Client: This site poses a mixed chemical problem. The target offers a strand whose backbone can hydrogen-bond, a helix mixing greasy and charged residues, and a loop carrying an exposed tryptophan. A binder has to cover the greasy parts without burying unpaired charge. The target is the archaeal UPF0235 protein D7H99_01040, and the binder is a nanobody, numbered sequentially along its chain.

Target sequence: MTLDGQAILHVKVHPAAKEEGIIGYNEWSGELKIAVKAIAEGGKANKALIHVISKSFNLPKEAVEITTGLKLKSKKVKLSTTDIQQIKDIIERKLA

Starting nanobody: QVQLQESGGGLVQAGDSLRLSCAASGRTSGITAMGWFRQAPGKEREFVAASGRRIEYADSVKGRFTISRNNAKNTVYLQMNSLKPEDTAVYYCVASELTVTTDEDRGLFTHYWGQGTQVTVSS

Predicted structure:
Amino acid sequence: MTLDGQAILHVKVHPAAKEEGIIGYNEWSGELKIAVKAIAEGGKANKALIHVISKSFNLPKEAVEITTGLKLKSKKVKLSTTDIQQIKDIIERKLA
Amino acid sequence: QVQLQESGGGLVQAGDSLRLSCAASGRTSGITAMGWFRQAPGKEREFVAASGRRIEYADSVKGRFTISRNNAKNTVYLQMNSLKPEDTAVYYCVASELTVTTDEDRGLFTHYWGQGTQVTVSS
Repeated sequence: MTLDGQAILHVKVHPAAKEEGIIGYNEWSGELKIAVKAIAEGGKANKALIHVISKSFNLPKEAVEITTGLKLKSKKVKLSTTDIQQIKDIIERKLA
Repeated sequence: QVQLQESGGGLVQAGDSLRLSCAASGRTSGITAMGWFRQAPGKEREFVAASGRRIEYADSVKGRFTISRNNAKNTVYLQMNSLKPEDTAVYYCVASELTVTTDEDRGLFTHYWGQGTQVTVSS
């Protein structure tokens, strides 16, 4: 039995922000809006994004992978987890 | 698993009002937003109004259209006042459910669409 678990997030990154974190979502594009303090330069925003997601979803950094859109503000991010419901619960709580 | 049924469309004259209704049935507990899109002949489907965390309107309908919800009935309404010929379109009800999926092509939301209801505004 293969028990690999993952959740895929579509994310819109807002770099160079005053505060970092999950700041909203666009219900029609399906994107979670995430602010990072880092500037969009030399992969700094990508590293900050991984850190914010890791902390927000209580996952190790190794469980967070940007799979699409490395040079774009709109990205697909894979979360390696067996607890998909926890990911949904965290999103709902932060955006309630 | 969510079914949407629109009603209230019809043929009216410019300046008239219409009220559209959309009832959701099935597994509705995960719906986070409901709203309306429309598609005129030969054009792309466009956003009209939505009720979710916020109420939002397209610029072209602000001040004329009002969206509201009856959560107990899982029903959304679109009150359309001061109708113009350019409002002629098929109006689609849409619902958005927050889902976290293994499908790489889906975002955080699954969308459900109604069959649409025709609104025709004659000059």

How should I read the answers you give me?

Consultant: As predictions. The structures are modelled, and each effect is inferred by comparing how a structure prediction model scores the interfaces; nothing here is measured. Each mutation is made on the working design, meaning the best one so far.

Client: The first step is R53S, in CDR2. How does it change predicted affinity for the target?

Consultant: It probably lowers it. In the starting design, the binder's Arg53 lies against the target's Tyr25. With Ser53 the model finds no binding arrangement it trusts. A likely reason is size: serine is too short to cover much of a tyrosine. Arg53 stays.

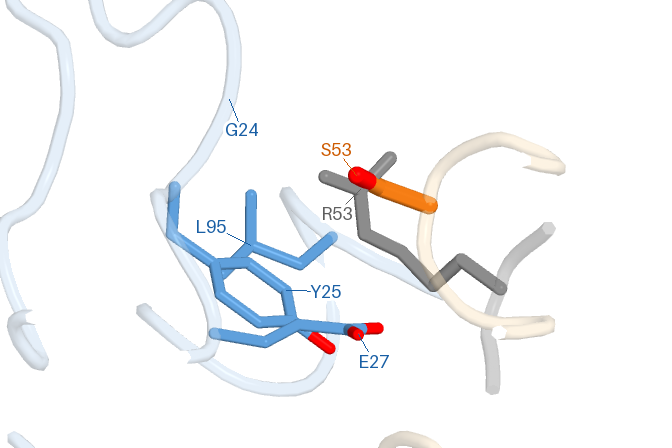
R53S in close-up, with the old side chain in gray, the new one in orange and the target's Gly24, Tyr25, Glu27 and Leu95 in blue. Each close-up shows one of several predicted models, with close polar atoms joined by dashes; some don't hold up in repeat predictions, and the text doesn't count them.

Client: Next is S96R, early in CDR3. Is the binder predicted to bind better or worse after it?

Consultant: Worse, apparently. The binder's Ser96 sits against the target's Trp28, and the arginine version gives no dependable pose. Arginine is much larger and charged, so it may not fit where a small serine does. Ser96 stays.

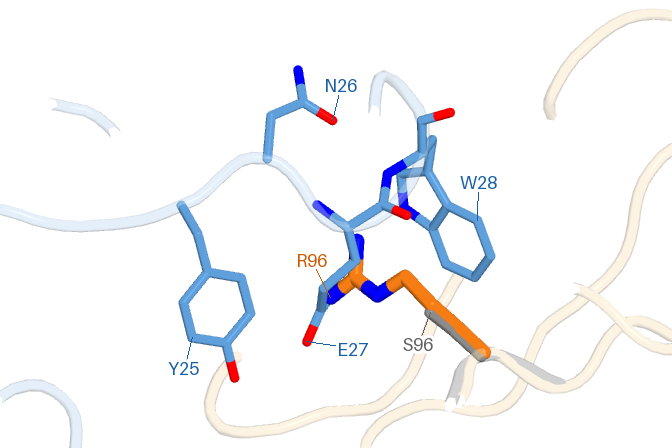
S96R laid onto the earlier design's pose, near the target's Tyr25, Asn26, Glu27 and Trp28.

Client: Then D105L, further along CDR3. After it, is the binder expected to bind the target more or less avidly?

Consultant: Less avidly, it seems. Asp105 forms a salt bridge with the target's Lys76. Leucine has no charge to offer that lysine, which plausibly explains the loss, though the model settles on no reliable pose for the variant. Asp105 stays.

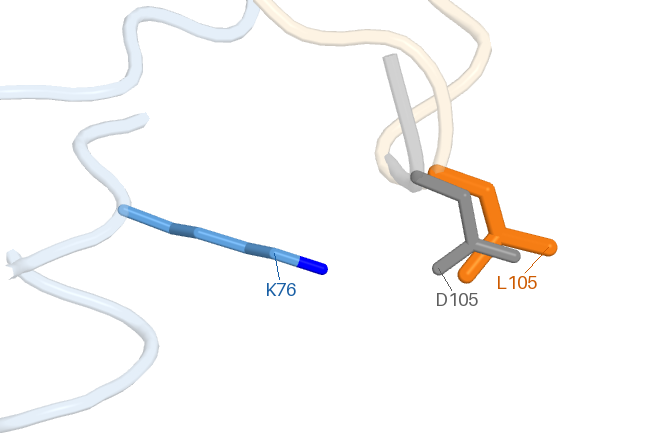
D105L in close-up, beside the target's Lys76.

Client: What about G107A, also in CDR3? How does that small addition change predicted affinity?

Consultant: It probably lowers it. Gly107 makes only slight contact with the target's His10 and Gly30, and the alanine variant has no trustworthy pose. Even one extra methyl group may be too much here, but such light contacts don't establish that. Gly107 stays.

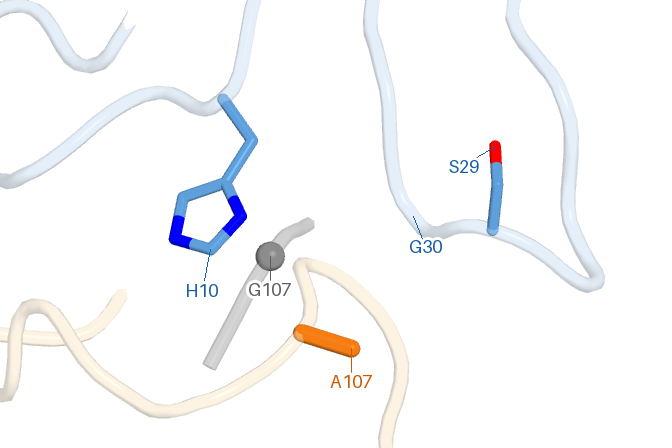
G107A in close-up, near the target's His10, Ser29 and Gly30.

Client: Now F109A, near the end of CDR3. Is the binder predicted to bind better or worse?

Consultant: Better, and by a large predicted margin. Phe109 packs against the target's Tyr25, Glu27 and Gly30, while Ala109 only grazes them. In exchange, the binder's Ser96 now hydrogen-bonds to the backbone of the target's Glu27 and packs on it, and Leu98 reaches Tyr25. Phe37, in the framework, loses Trp28. The smaller side chain may let its neighbors settle closer. F109A joins the working design.

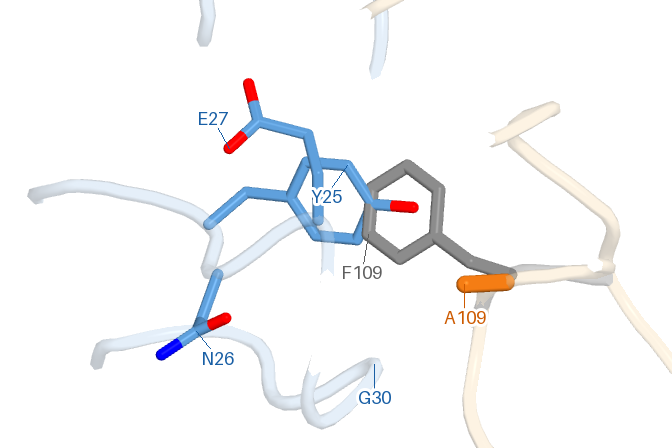
F109A in close-up, with the target's Tyr25, Asn26, Glu27 and Gly30.

Client: On that background, take L108V in CDR3. Is the binder expected to bind more or less avidly?

Consultant: Less avidly, it seems. Leu108 packs on the target's Leu9, Tyr25, Gly30, Leu32 and Ile91, and its backbone bonds to Tyr25 and Gly30. Val108 keeps Tyr25 and Gly30 as packing partners and the backbone bond to Gly30, but loses the rest. Valine is smaller, so it probably fills the greasy pocket less well. A new hydrogen bond from the binder's Thr32 to Tyr25 doesn't make up for it. Leu108 stays.

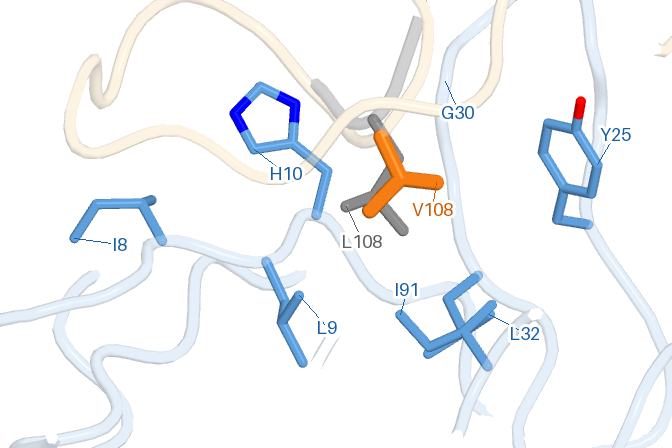
L108V in close-up, among the target's Ile8, Leu9, His10, Tyr25, Gly30, Leu32 and Ile91.

Client: The next step combines four CDR3 mutations: T102S, E104P, L108N and A109F. How do they change predicted affinity together?

Consultant: They probably lower it a great deal. The working design has Thr102 on the target's Gln6, Glu104 on Ile8 with backbone bonds to His10 and Lys76, and Leu108 in its greasy contacts. None of these can be traced in the variant, which lacks a credible pose. Polar asparagine is a poor match for the greasy surroundings of Leu108, and A109F undoes a mutation that looked helpful, but the shares of blame can't be separated. All four are dropped.

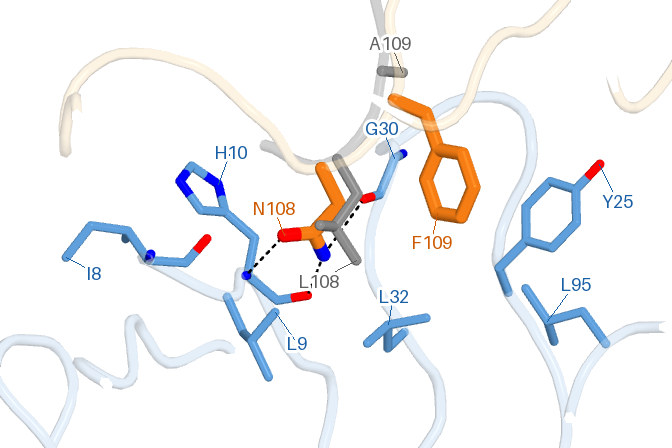
L108N and A109F in close-up, with the target's Ile8, Leu9, His10, Tyr25, Gly30, Leu32 and Leu95.

Client: Another set: M34I in CDR1, with L98M, V100W and E104W in CDR3. Is predicted binding better or worse?

Consultant: Much worse, apparently. Met34 has no steady contact with the target. Leu98 packs on Tyr25, Ile91 and Glu92, and Val100 on Ile84, Ile87 and Lys88, along the target's helix. The variant gives no clear pose. Two added tryptophans may simply be too bulky, though no single mutation can be blamed. The working design is unchanged.

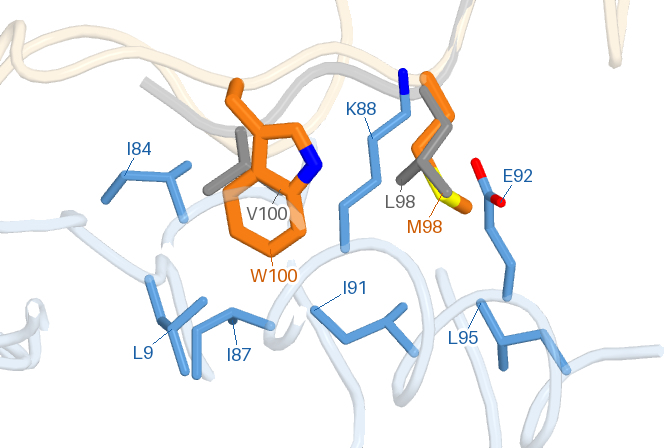
V100W and L98M in close-up, with the target's Leu9, Ile84, Ile87, Lys88, Ile91, Glu92 and Leu95.

Client: Next, T101R alone, in CDR3. Is the binder predicted to bind more or less avidly?

Consultant: More avidly, it seems. Residue 101 pairs backbone to backbone with the target's Ile8 both before and after. Elsewhere, the binder's Glu104 gains packing on Lys76, while Asp105 loses its salt bridge with that lysine and Leu108 loses its packing on Tyr25. The arginine side chain shows no target contact of its own, so the contacts don't really explain the gain. T101R joins F109A in the working design.

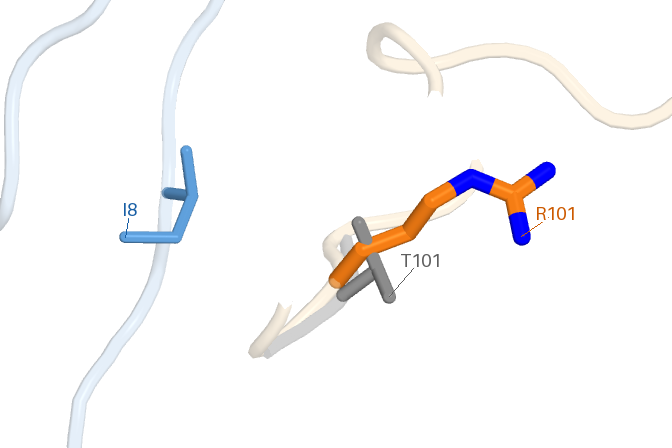
T101R in close-up, beside the target's Ile8.

Client: Now four CDR3 mutations together: S96R, D105S, R106E and L108H. How do they change predicted affinity?

Consultant: They probably lower it sharply. Ser96 bonds to the backbone of the target's Glu27 and packs on Trp28, Asp105 only brushes His10, Arg106 bonds to His10 through its backbone, and Leu108 fills its greasy pocket. The variant has no convincing pose. S96R already looks harmful alone in the starting design, and histidine is more polar than leucine, but the rest can't be untangled. None is kept.

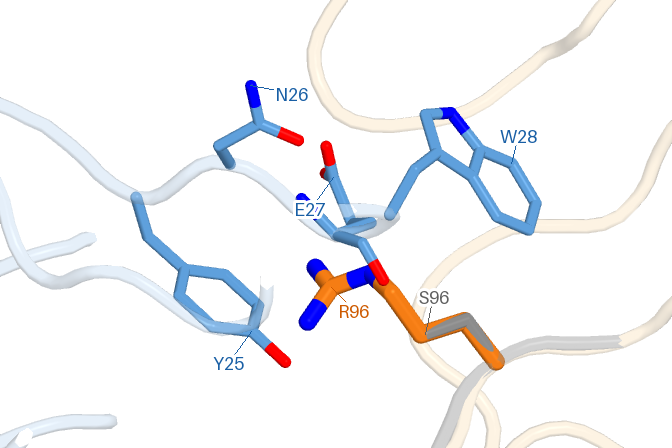
S96R laid onto the earlier design's pose, near the target's Tyr25, Asn26, Glu27 and Trp28.

Client: E104N next, in CDR3. Is the binder expected to bind better or worse?

Consultant: Worse, apparently. Glu104 packs on the target's Ile8 and Lys76, hydrogen-bonds to Thr67, and makes backbone bonds to His10 and Lys76. Asn104 keeps only the Lys76 contacts. Asparagine is shorter and uncharged, which may be why it holds less of this surface. Glu104 stays.

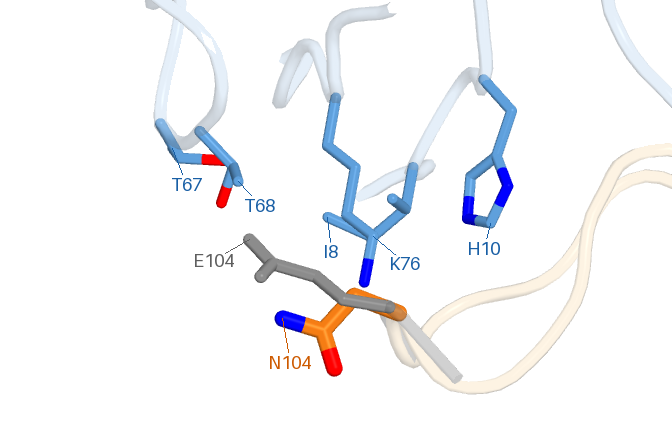
E104N in close-up, with the target's Ile8, His10, Thr67, Thr68 and Lys76.

Client: And D103T, one position earlier? Is binding predicted to be more or less avid?

Consultant: Apparently neither; predicted binding looks unchanged. Both Asp103 and Thr103 only skim the target's Ile8, so there is little for the swap to disturb. The working design keeps Asp103.

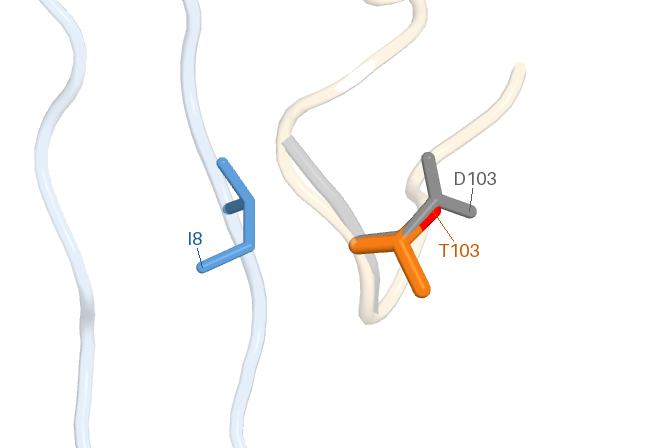
D103T in close-up, beside the target's Ile8.

Client: At the same position, how does D103F change predicted affinity?

Consultant: It probably lowers it strongly. Asp103 touches Ile8 only lightly, and the phenylalanine variant yields no reliable pose. Threonine also removes the charge, without apparent harm, so phenylalanine's bulk is the likelier problem. Asp103 stays.

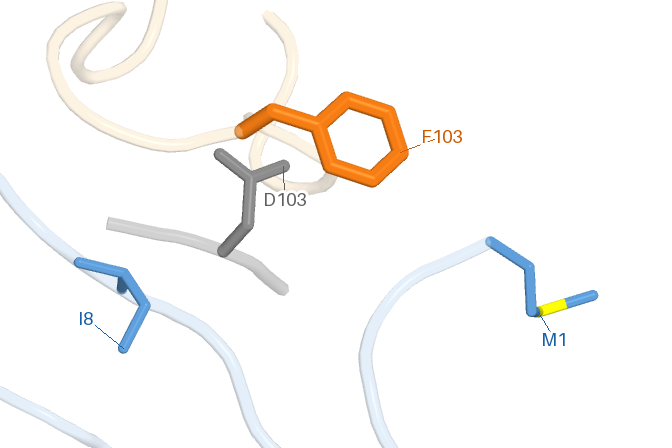
D103F in close-up, with the target's Met1 and Ile8.

Client: Now L98E, in CDR3 facing the helix. Is predicted binding better or worse?

Consultant: Much worse, apparently. Leu98 packs on the target's Tyr25, Ile91 and Glu92. Glutamate would put a negative charge among greasy neighbors and near another negative charge, a plausible cause of the loss. The model offers no firm pose for it. Leu98 stays.

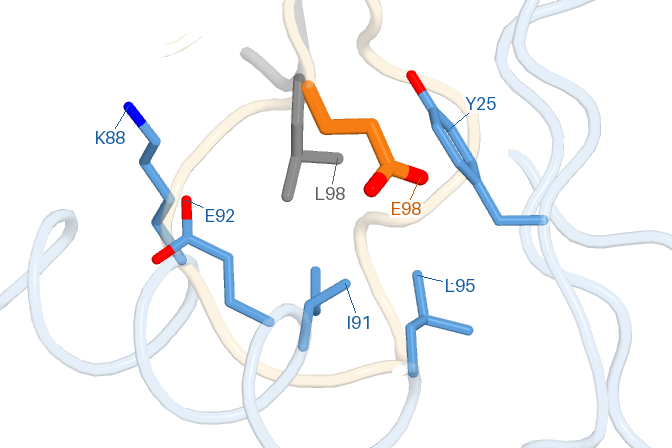
L98E laid onto the earlier design's pose, near the target's Tyr25, Lys88, Ile91, Glu92 and Leu95.

Client: Another CDR3 group: R101L, R106K, G107A and L108V. Is the binder predicted to bind more or less avidly?

Consultant: Far less avidly, it seems. Residues 101 and 106 hold the target's Ile8 and His10 through their backbones, Gly107 lies lightly by His10, Ser29 and Gly30, and Leu108 packs on Leu9, Leu32 and Ile91. No trusted pose replaces these contacts. G107A and L108V each look harmful alone on earlier backgrounds, so they may contribute, but the effects of R101L and R106K stay hidden. The group is dropped.

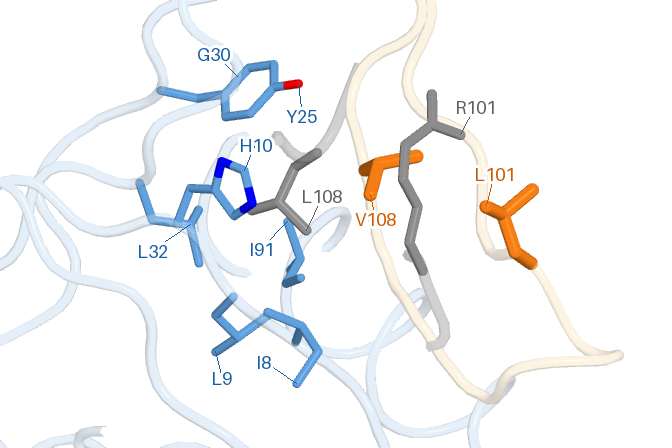
L108V and R101L in close-up, with the target's Ile8, Leu9, His10, Tyr25, Gly30, Leu32 and Ile91.

Client: Then R53S in CDR2 with L98I, V100Y and D105Y in CDR3. How do they change predicted affinity?

Consultant: They probably lower it greatly. Arg53 now packs on the target's Leu95 and hydrogen-bonds to its backbone, Leu98 and Val100 cover the helix, and Asp105 just touches His10. The variant has no pose worth reading. R53S looks harmful alone in the starting design, and two added tyrosines bring considerable bulk, but the individual effects remain mixed. The working design stands.

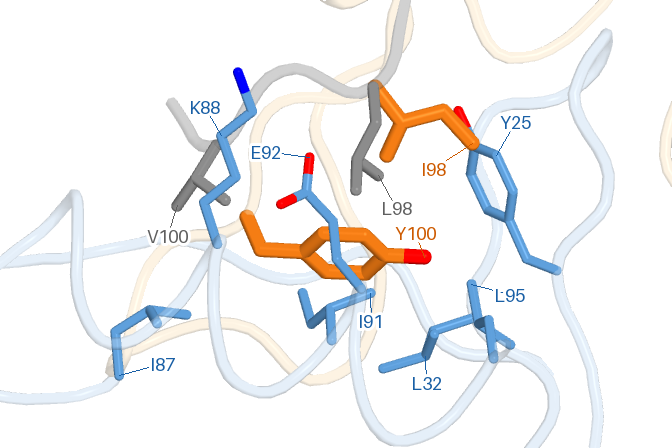
L98I and V100Y laid onto the earlier design's pose, near the target's Tyr25, Leu32, Ile87, Lys88, Ile91, Glu92 and Leu95.

Client: The next group is T32N in CDR1 with D103T, E104P and R106G in CDR3. Is predicted binding better or worse?

Consultant: Better, by a plain predicted margin. Residues 32 and 103 touch the target lightly before and after. Pro104 gives up Glu104's packing on Ile8 and Lys76 and its bond to Thr67, but keeps the backbone bonds to His10 and Lys76. Gly106 loses its backbone bond to His10. Leu98 gains Lys88, while Leu108 gains Gly30 and loses Ile91. The contacts don't single out a cause, and credit can't be divided. All four join F109A and T101R.

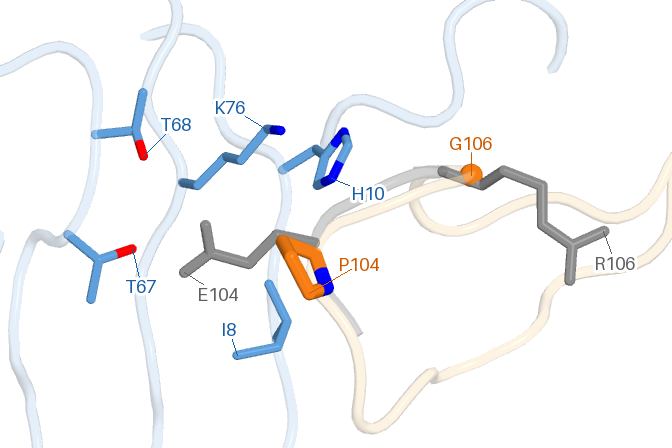
E104P and R106G in close-up, with the target's Ile8, His10, Thr67, Thr68 and Lys76.

Client: On that design, try R101A in CDR3. Is the binder expected to bind more or less avidly?

Consultant: Far less avidly, it seems. Ala101 keeps the backbone pairing with the target's Ile8. Around it, Leu98 loses Glu92, Thr102 loses its packing on Gln6, and Pro104 loses its backbone bond to His10, while Val100 gains Ala7, Gly106 gains a backbone bond to His10, and Leu108 regains Ile91. That mixed exchange doesn't explain so large a drop. Arg101 stays.

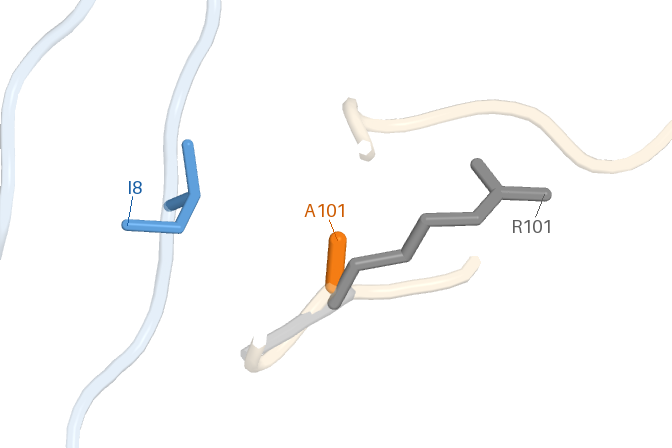
R101A in close-up, beside the target's Ile8.

Client: So which design stands at the end, and what does this target want from a binder?

Consultant: The best design carries T32N, T101R, D103T, E104P, R106G and F109A, and is predicted to bind far better than the starting one.

Final nanobody: QVQLQESGGGLVQAGDSLRLSCAASGRTSGINAMGWFRQAPGKEREFVAASGRRIEYADSVKGRFTISRNNAKNTVYLQMNSLKPEDTAVYYCVASELTVRTTPDGGLATHYWGQGTQVTVSS

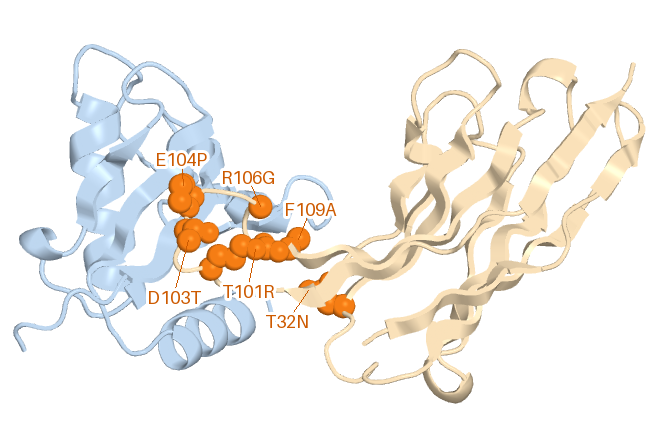
The whole modelled complex, with the target in pale blue, the binder in pale orange and the side chains changed from the start as orange spheres.

Client: And the general lessons?

Consultant: The predictions favor a greasy core in CDR3. Position 108 wants leucine: valine alone looks worse, and the groups carrying asparagine or histidine there fare badly. Position 98 wants a greasy side chain against the target's Tyr25 and helix, and glutamate is a poor choice. Val100 suits the same helix; larger aromatics there appear only in groups that score poorly, so doubt remains.

Near the target's Trp28 and Glu27, position 96 favors small, polar serine over arginine. Alanine beats phenylalanine at 109, and glycine beats alanine at 107. Position 103 tolerates aspartate or threonine but not phenylalanine.

In CDR2, Arg53 is worth keeping for its reach to Tyr25 or Leu95. Arginine is also favored at 101, though its contacts don't say why. At 104, asparagine looks worse than glutamate, while proline appears in one group that gains and one that loses, so its own effect is open. At 105, leucine looks harmful in the starting design, yet the salt bridge to Lys76 later disappears while predicted binding improves, so that bridge doesn't seem essential.

Above all, the predictions favor keeping the CDR3 backbone bonded to the target's strands, filling the greasy pocket with leucine, and avoiding bulk or charge where the fit is close. Whether any of these designs truly binds is still unknown.